The target was the relaxosome protein TraM from the Klebsiella/Raoultella group: MSKLEILTLKKAKSRTLQLSTLLMVISQNSVQEHERQSLVELAYDISCELASFMLEQEFPEVGHA

The starting binder was an antibody Fv: VH: EVQLVQSGAEVKKPGASVKVSCKASGYNFLAYMIHWVRQAPGQGLEWIGYIFPAFGTATYRRKFQGRVTMTADTSTSTVYMELSSLRSEDTAVYYCARGLLGLLHWALDYWGQGTLVTVSS VL: DVQVTQSPSSLSASVGDRVTITCRSSQSVPYYFGKYYLSWYLHKPGKAPQLLIYEASNRASGVPDRFSGSGSGTDFTLTISSLQPEDFATYYCQQKENQTVTFGQGTKVEIK

Predicted structure:
């Protein structure tokens, strides 16, 4: 449980940093509109992954010994 | 154990709507996406869309946009897929399926038993 | 739109045979964080589909060692090293495309 929780938090940290970088790239004027759309869709996927990880973590402290 | 149990078979006329339920158990319902996939007679699998139950947000394949609505009831751990303006081409077995956690949610590890929807005049 | 084509569309084989099914995408399969987002499923009439392989090469929980996946880019392969009686089914590859999923047309593996 604690090794899995640490791995999940480490992955969530990595994804947060990746999402920040991706949003920085999306904001650049040099990015074409079709490229921006694809990058936004990847950013959405990463944000959903973060939400899923946090929802899964929410129960280990309350519902598990 | 993870289980997805779907509502029973439906027979509908063209132009009607159908709402299929998928009751989840054995896992954290809020954290995992639920996808819907159908198979028409003699055809392969066709993806319809998915819902994130915690937020009730859904994404649909363009072909179904405007005709499909996915919802979740967190109090009963149940997702619903409603398909409107039915045509004979919508005759199929409809499956709900759970995605793996996170970015892997596009891989569908547990499936409901399927719901036959028949559209006939 | 991405087109996903399996080869062959059907095949006849005997128990114990090595079976190879290929999946070809019209565009590179998404590759994020070192993994391809491509999966393989087994489907028998009257039963729900079963996940066999995810991330191109990882076996799902409870899937026997005789199933293996490989490939990169646009070309992926499912191999069954020694076909068993329960393996006669239709096999589907599946890829992510942005916010959608596309299945191949299926490969039917029949008893000879």
């Amino acid at each position: 449980m604690s090794k899995l929780e640490i791995l999940t938090l480490k992955k969530a940290k990595s994804r947060t940093l990746q999402l920040s970088t991706l949003l920085m790239v999306i904001s650049q004027n040099s990015v074409q509109e079709h490229e921006r759309q694809s990058l936004v869709e990847l950013a959405y996927d990463i944000s959903c992954e973060l939400a899923s990880f946090m929802l899964e973590q929410e129960f280990p402290e309350v519902g598990h010994a | 154990e993870v289980q997805l149990v779907q509502s029973g078979a439906e027979v509908k006329k063209p132009g009607a709507s159908v709402k299929v339920s998928c009751k989840a158990s054995g896992y954290n319902f809020l954290a995992y996406m639920i996808h819907w996939v159908r198979q028409a007679p003699g055809q392969g699998l066709e993806w319809i869309g998915y819902i994130f139950p915690a937020f009730g947000t859904a994404t649909y394949r363009r072909k179904f946009q405007g005709r499909v609505t996915m919802t979740a009831d967190t109090s009963t751990s149940t997702v619903y897929m409603e398909l409107s303006s039915l045509r004979s081409e919508d005759t199929a077995v409809y499956y709900c399926a759970r995605g793996l956690l996170g970015l892997l949610h596009w891989a569908l590890d547990y499936w409901g038993q399927g719901t036959l929807v028949t559209v006939s005049s | 739109d991405v087109q996903v084509t399996q080869s062959p569309s059907s095949l006849s084989a005997s128990v114990g045979d090595r079976v190879t099914i290929t999946c070809r995408s019209s565009q590179s399969v998404p590759y994020y964080f070192g993994k391809y987002y491509l999966s393989w499923y087994l489907h028998k009439p009257g039963k729900a589909p079963q996940l066999l392989i995810y991330e191109a090469s990882n076996r799902a929980s409870g899937v026997p060692d005789r199933f293996s996946g490989s490939g990169s880019g646009t070309d992926f392969t499912l191999t069954i090293s020694s076909l068993q009686p329960e393996d006669f089914a239709t096999y589907y590859c599946q890829q992510k495309e942005n916010q959608t999923v596309t299945f191949g047309q299926g490969t039917k593996v029949e008893i000879k």

The site lay on TraM's helices, where a basic stretch bearing Lys11 and Arg15 met an acidic one running from Glu41 to Glu56, both interspersed with nonpolar residues. The starting antibody could not be placed on the target with confidence. All structures and outcomes here were computed from predicted interfaces, not measured. Residues are numbered sequentially along each chain, rather than by an antibody convention.

## Light-chain position 33

Mutating light-chain Phe33 to Asn, in CDR-L1, gave a mutant that underperformed the starting design in silico. Neither had a reliable pose, so contacts could not explain the loss.

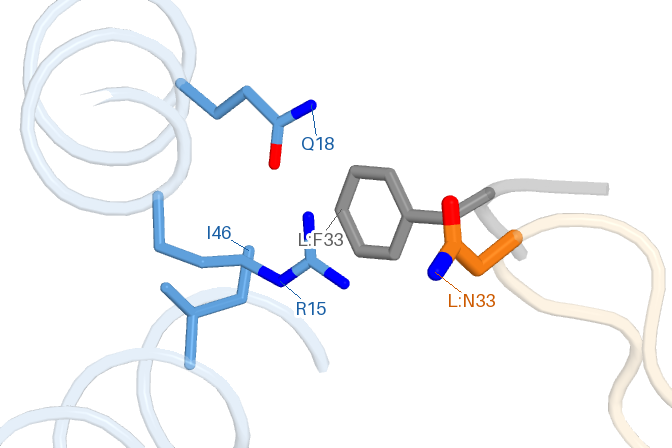
Light-chain Phe33 to Asn, with the old side chain gray, the new one orange, and target Arg15, Gln18 and Ile46 blue. Only one of the repeated predictions is pictured each time, with dashes for its possible hydrogen bonds; the discussion ignores those that don't recur across predictions.

## Heavy-chain positions 30 and 32

Heavy-chain Leu30 to Phe and Tyr32 to Asn together underperformed the starting design in silico. CDR-H1 gained one aromatic ring and lost another, but the placement remained too uncertain to interpret.

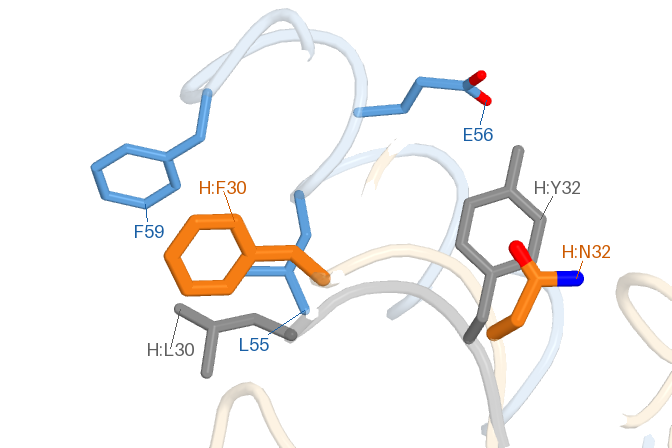
Heavy-chain Leu30 to Phe and Tyr32 to Asn, with target Leu55, Glu56 and Phe59.

## Heavy-chain positions 50 and 103

Heavy-chain Tyr50 to Leu (CDR-H2) and Leu103 to Ser (CDR-H3) outperformed the start in silico, making this mutant the running best. A credible pose emerged, with the Ser103 backbone hydrogen-bonded to target Glu49, while Leu50 made no consistent contact. A small polar residue may have suited that acidic surface better than leucine, although neither mutation was tested alone.

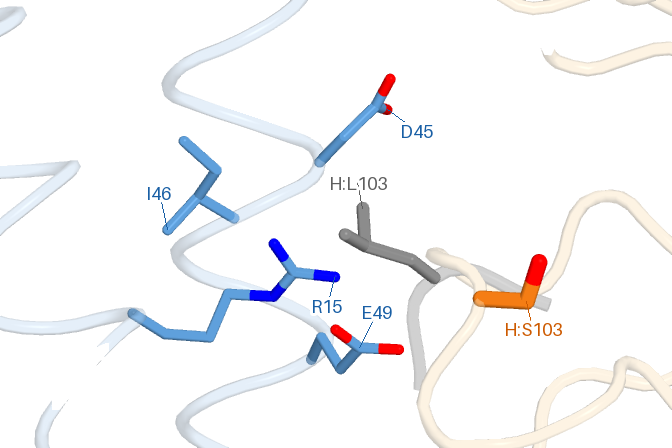
Heavy-chain Leu103 to Ser, with target Arg15, Asp45, Ile46 and Glu49.

## Heavy-chain position 33

Heavy-chain Met33 to Phe, in CDR-H1, roughly matched the running best in silico and was not kept. Both side chains rested against target Cys48, apparently supplying similar nonpolar contact.

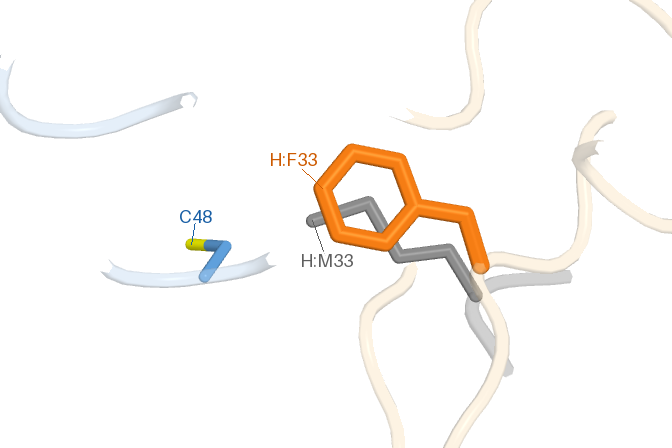
Heavy-chain Met33 to Phe, with target Cys48.

## Heavy-chain position 57

With heavy-chain Thr57 to Asp, in CDR-H2, the antibody underperformed the running best in silico. Threonine had only grazed target Tyr44, yet the mutant lost its reliable pose. Repulsion from target Glu41 and Asp45 was one possible cause.

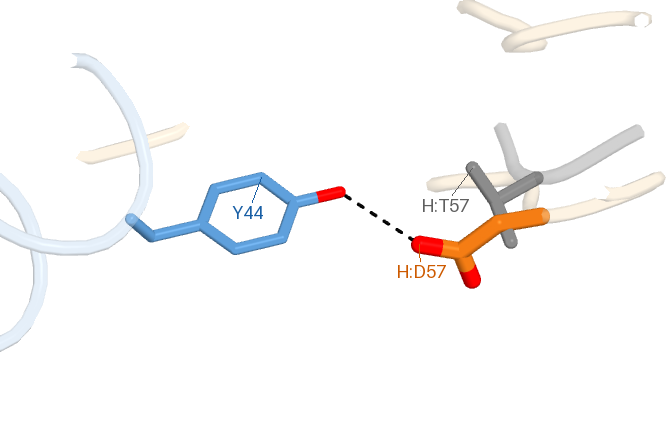
Heavy-chain Thr57 to Asp, with target Tyr44.

## Light-chain position 35

Light-chain Lys35 to Tyr, in CDR-L1, outperformed the running best in silico and was carried forward. Lysine had no stable partner, whereas tyrosine lay against target Leu42. Light-chain Tyr37 also gained a hydrogen bond to target Asp45, although light-chain Gln99 lost one to the backbone of target Glu41. The gain plausibly came from adding nonpolar surface and removing a positive charge near target Arg15.

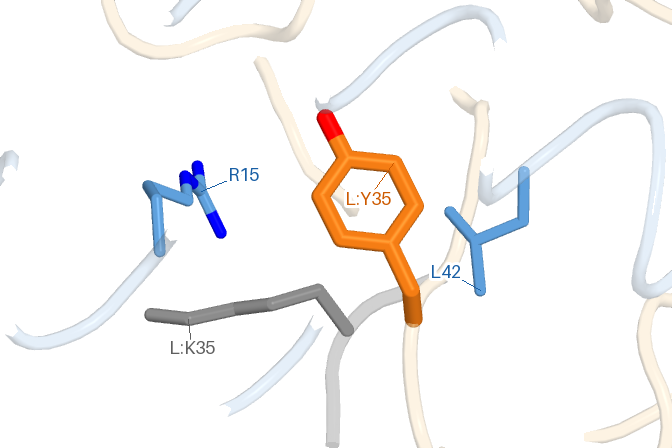
Light-chain Lys35 to Tyr, with target Arg15 and Leu42 and the old binder overlaid on the new pose.

## Heavy-chain 103 and light-chain 99

Combining heavy-chain Ser103 to Pro with light-chain Gln99 to Arg (CDR-L3) underperformed the running best by a wide margin in silico. Proline pressed against target Glu49, while arginine met target Tyr44 in place of glutamine's hydrogen bond to target Asp45. The antibody shifted, and heavy-chain Tyr32 lost its hydrogen bond to target Glu56. Proline restricts the backbone and lacks an amide hydrogen, so it may have distorted CDR-H3, but this pair alone could not assign blame.

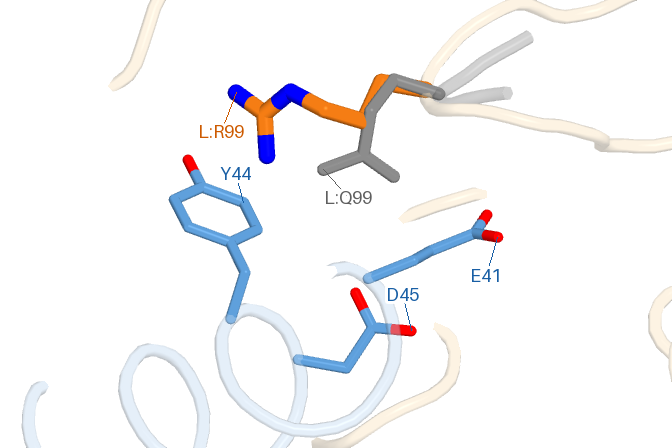
Light-chain Gln99 to Arg, with target Glu41, Tyr44 and Asp45.

## Heavy-chain 33 and light-chain 99

Combining heavy-chain Met33 to Phe with light-chain Gln99 to Arg outperformed the running best in silico, and both were retained. Arginine replaced the hydrogen bond to target Asp45 with salt bridges to both Glu41 and Asp45, while Phe33 stayed against target Cys48. In the shifted pose, heavy-chain Phe52 gained contact with target Ala51 and Ser52, though CDR-H3 gave up some packing. Since Phe33 alone had been neutral in an earlier background, charge pairing seemed the likelier source of the gain.

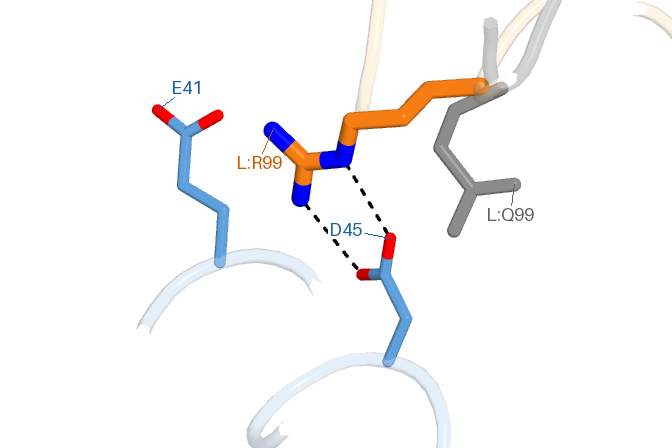
Light-chain Gln99 to Arg, with target Glu41 and Asp45 and the old binder overlaid on the new pose.

## Heavy-chain position 102

In silico, heavy-chain Gly102 to His greatly underperformed the running best. The glycine backbone had hydrogen-bonded to target Ser52, whereas histidine lay against target Lys11. The pose moved, separating heavy-chain Leu101 from target Phe53 and Glu56. CDR-H3 probably depended on glycine's small size or flexibility here.

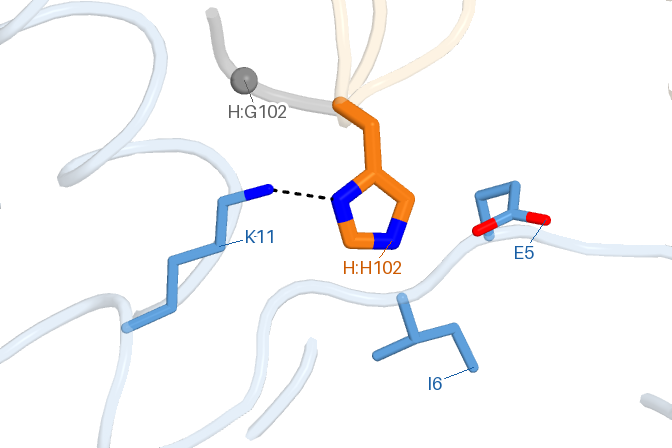
Heavy-chain Gly102 to His, with target Glu5, Ile6 and Lys11 and the old binder overlaid on the new pose.

## Heavy-chain 52 and light-chain 54

The mutant carrying heavy-chain Phe52 to Tyr (CDR-H2) and light-chain Tyr54 to Phe (framework) heavily underperformed the running best in silico. Phe52 had covered target Cys48, Ala51 and Ser52; tyrosine hydrogen-bonded to Ser52 and the Cys48 backbone but left Ala51. The antibody moved, light-chain position 54 lost target Leu4, and heavy-chain Gly102 lost its bond to target Ser52. The new hydroxyl may have competed for that serine, though either mutation could have been responsible.

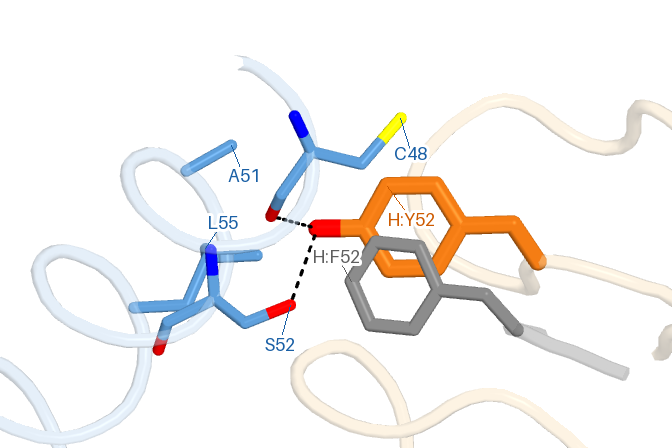
Heavy-chain Phe52 to Tyr, with target Cys48, Ala51, Ser52 and Leu55.

## Heavy-chain 50 and light-chain 33

Heavy-chain Leu50 to Tyr, a reversion, and light-chain Phe33 to Thr together outperformed the running best in silico and were adopted. Unlike leucine, Tyr50 brushed target Asp45. Thr33 lightly touched target Lys11, Ser14 and Gln18, where phenylalanine had grazed only Gln18, and light-chain Arg99 added packing against target Asp45. These small changes did not clearly explain the gain, but Leu50 was evidently dispensable.

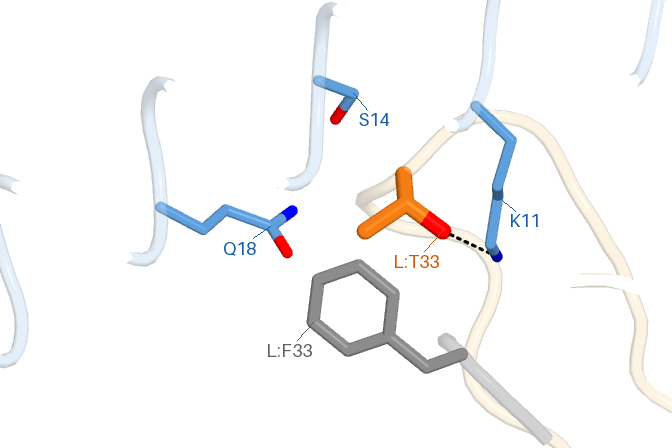
Light-chain Phe33 to Thr, with target Lys11, Ser14 and Gln18 and the old binder overlaid on the new pose.

## Heavy-chain positions 103 and 105

Within CDR-H3, heavy-chain Ser103 to Thr with His105 to Phe sharply underperformed the running best in silico. Serine had nestled against target Lys11 and Glu49, hydrogen-bonding to the latter; threonine made only a backbone bond to Glu49. Phenylalanine packed against that glutamate, which histidine had scarcely reached, and the shifted pose drew heavy-chain Phe52 off target Ala51 and Ser52. Extra nonpolar bulk may have been poorly tolerated beside the carboxylate.

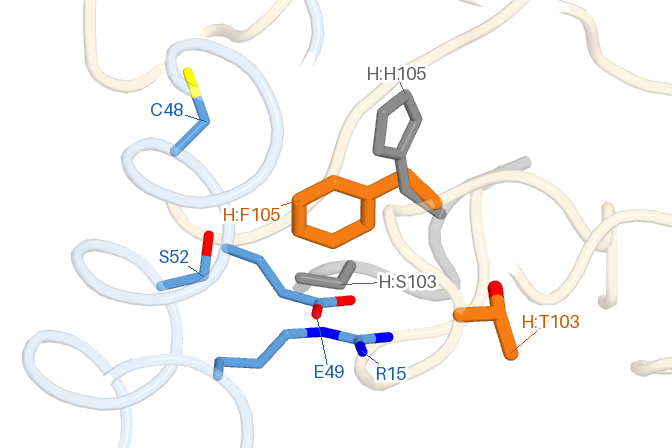
Heavy-chain Ser103 to Thr and His105 to Phe, with target Arg15, Cys48, Glu49 and Ser52 and the old binder overlaid on the new pose.

## Heavy-chain 105 and light-chain 35

Heavy-chain His105 to Gly, paired with light-chain Tyr35 to Val, severely underperformed the running best in silico. Tyr35 had by then settled against target Leu7 and Lys11, but the mutant could not be reliably positioned. Valine's shorter reach or a loosened CDR-H3 might have been the cause.

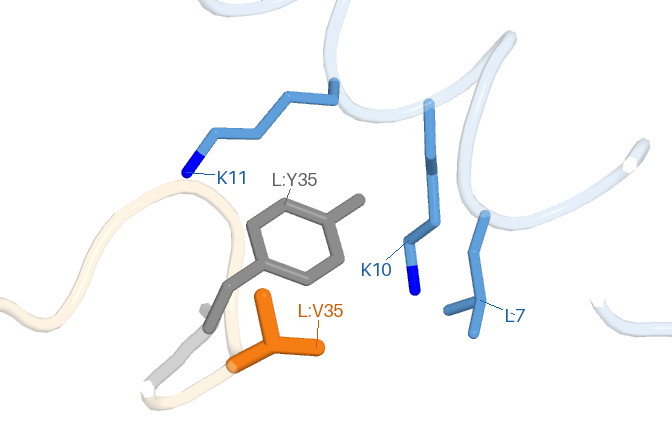
Light-chain Tyr35 to Val, with target Leu7, Lys10 and Lys11 and the mutant overlaid on the earlier pose.

## Heavy-chain 33 and light-chain 35

In silico, heavy-chain Phe33 to Leu with light-chain Tyr35 to Ile greatly underperformed the running best. Leucine lost the ring's contacts with target Cys48 and Ser52, while isoleucine left target Leu7 and Lys11 and merely skimmed Arg15, Gln18 and Leu42. Heavy-chain Phe52 and Phe55 also lost packing as the antibody moved. The branched side chains apparently failed to hold the pose, though their separate effects were unresolved.

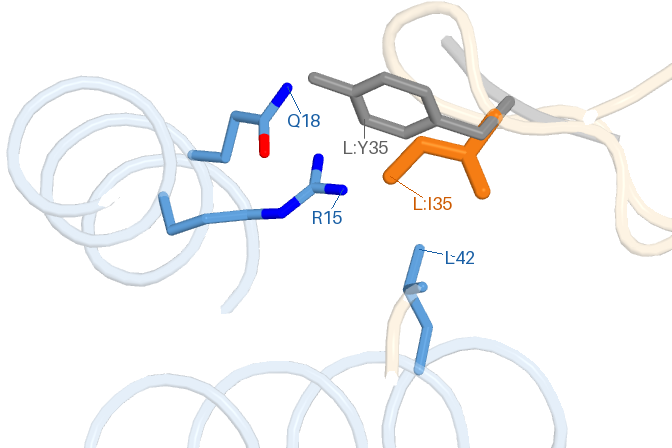
Light-chain Tyr35 to Ile, with target Arg15, Gln18 and Leu42 and the old binder overlaid on the new pose.

## Light-chain positions 35 and 37

Light-chain Tyr35 to Asp and Tyr37 to Gln came out about level with the running best in silico and were not adopted. Aspartate traded packing against target Leu7 and Lys11 for salt bridges to Lys11 and Arg15. Glutamine lost Tyr37's hydrogen bond to target Lys11, and light-chain Arg99 lost some packing. Charge pairing may have offset these losses, suggesting that position 35 did not strictly require a ring.

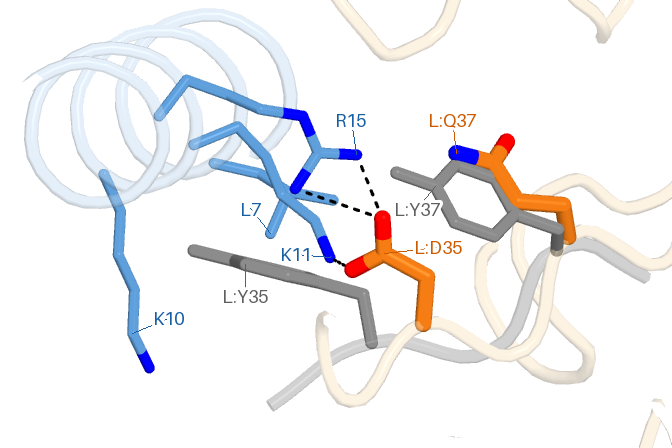
Light-chain Tyr35 to Asp and Tyr37 to Gln, with target Leu7, Lys10, Lys11 and Arg15.

## Heavy-chain position 30

Tested alone, heavy-chain Leu30 to Phe underperformed the running best in silico. The ring made fuller contact with target Leu55 than leucine had, but the pose shifted and heavy-chain Phe52 left target Cys48, Ala51 and Ser52. A gain at the rim seemed to cost central packing, despite new backbone hydrogen bonds from CDR-H3.

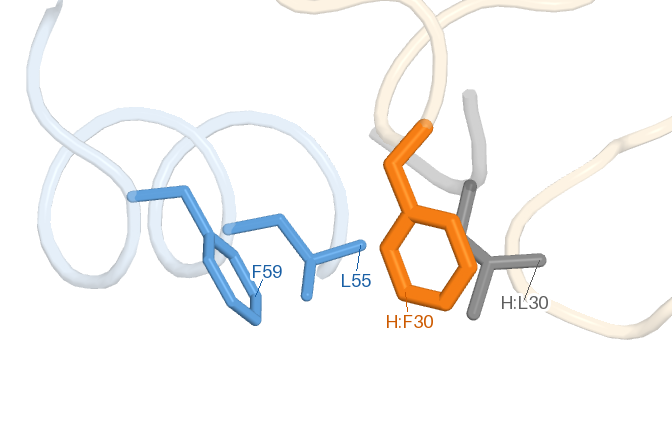
Heavy-chain Leu30 to Phe, with target Leu55 and Phe59.

## The resulting design and the preferences of TraM

The overall best design carried heavy-chain Met33 to Phe and Leu103 to Ser, with light-chain Phe33 to Thr, Lys35 to Tyr and Gln99 to Arg. It far outperformed the start in silico and had a confidently predicted interface.

Its sequence was: VH: EVQLVQSGAEVKKPGASVKVSCKASGYNFLAYFIHWVRQAPGQGLEWIGYIFPAFGTATYRRKFQGRVTMTADTSTSTVYMELSSLRSEDTAVYYCARGLLGSLHWALDYWGQGTLVTVSS VL: DVQVTQSPSSLSASVGDRVTITCRSSQSVPYYTGYYYLSWYLHKPGKAPQLLIYEASNRASGVPDRFSGSGSGTDFTLTISSLQPEDFATYYCQQKENRTVTFGQGTKVEIK

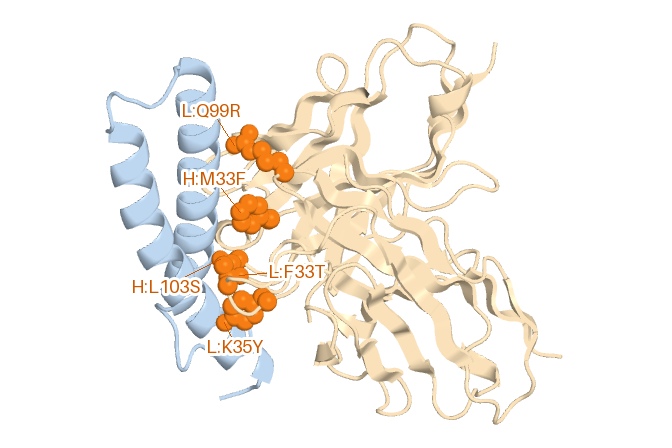
The final complex, with the target pale blue, the binder pale orange, and side chains differing from the start as orange spheres.

The predictions favored a nonpolar aromatic cluster, heavy-chain Phe33, Phe52 and Phe55, around target Cys48, although methionine also served at position 33 in an earlier background. In CDR-H3, they favored small residues, Gly102 and Ser103, hydrogen-bonding to target Ser52 and Glu49 respectively. The flanking heavy-chain Leu100, Leu101 and Leu104 covered target Leu4, Phe53 and Leu7, while heavy-chain Tyr32 and Thr57 hydrogen-bonded to target Glu56 and Tyr44.

On the light chain, the predictions favored Arg99 opposite target Glu41 and Asp45, and Tyr35 and Tyr37 around target Lys11, with Asp35 and Gln37 a comparable alternative. They disfavored an acid at heavy-chain 57 and added bulk at heavy-chain 30 or 102. On the weaker evidence of paired mutations, they also disfavored proline or threonine at heavy-chain 103, tyrosine at heavy-chain 52, and valine or isoleucine at light-chain 35. Once the central aromatic packing had formed, preserving it generally fared better in silico than gaining new contacts at its expense.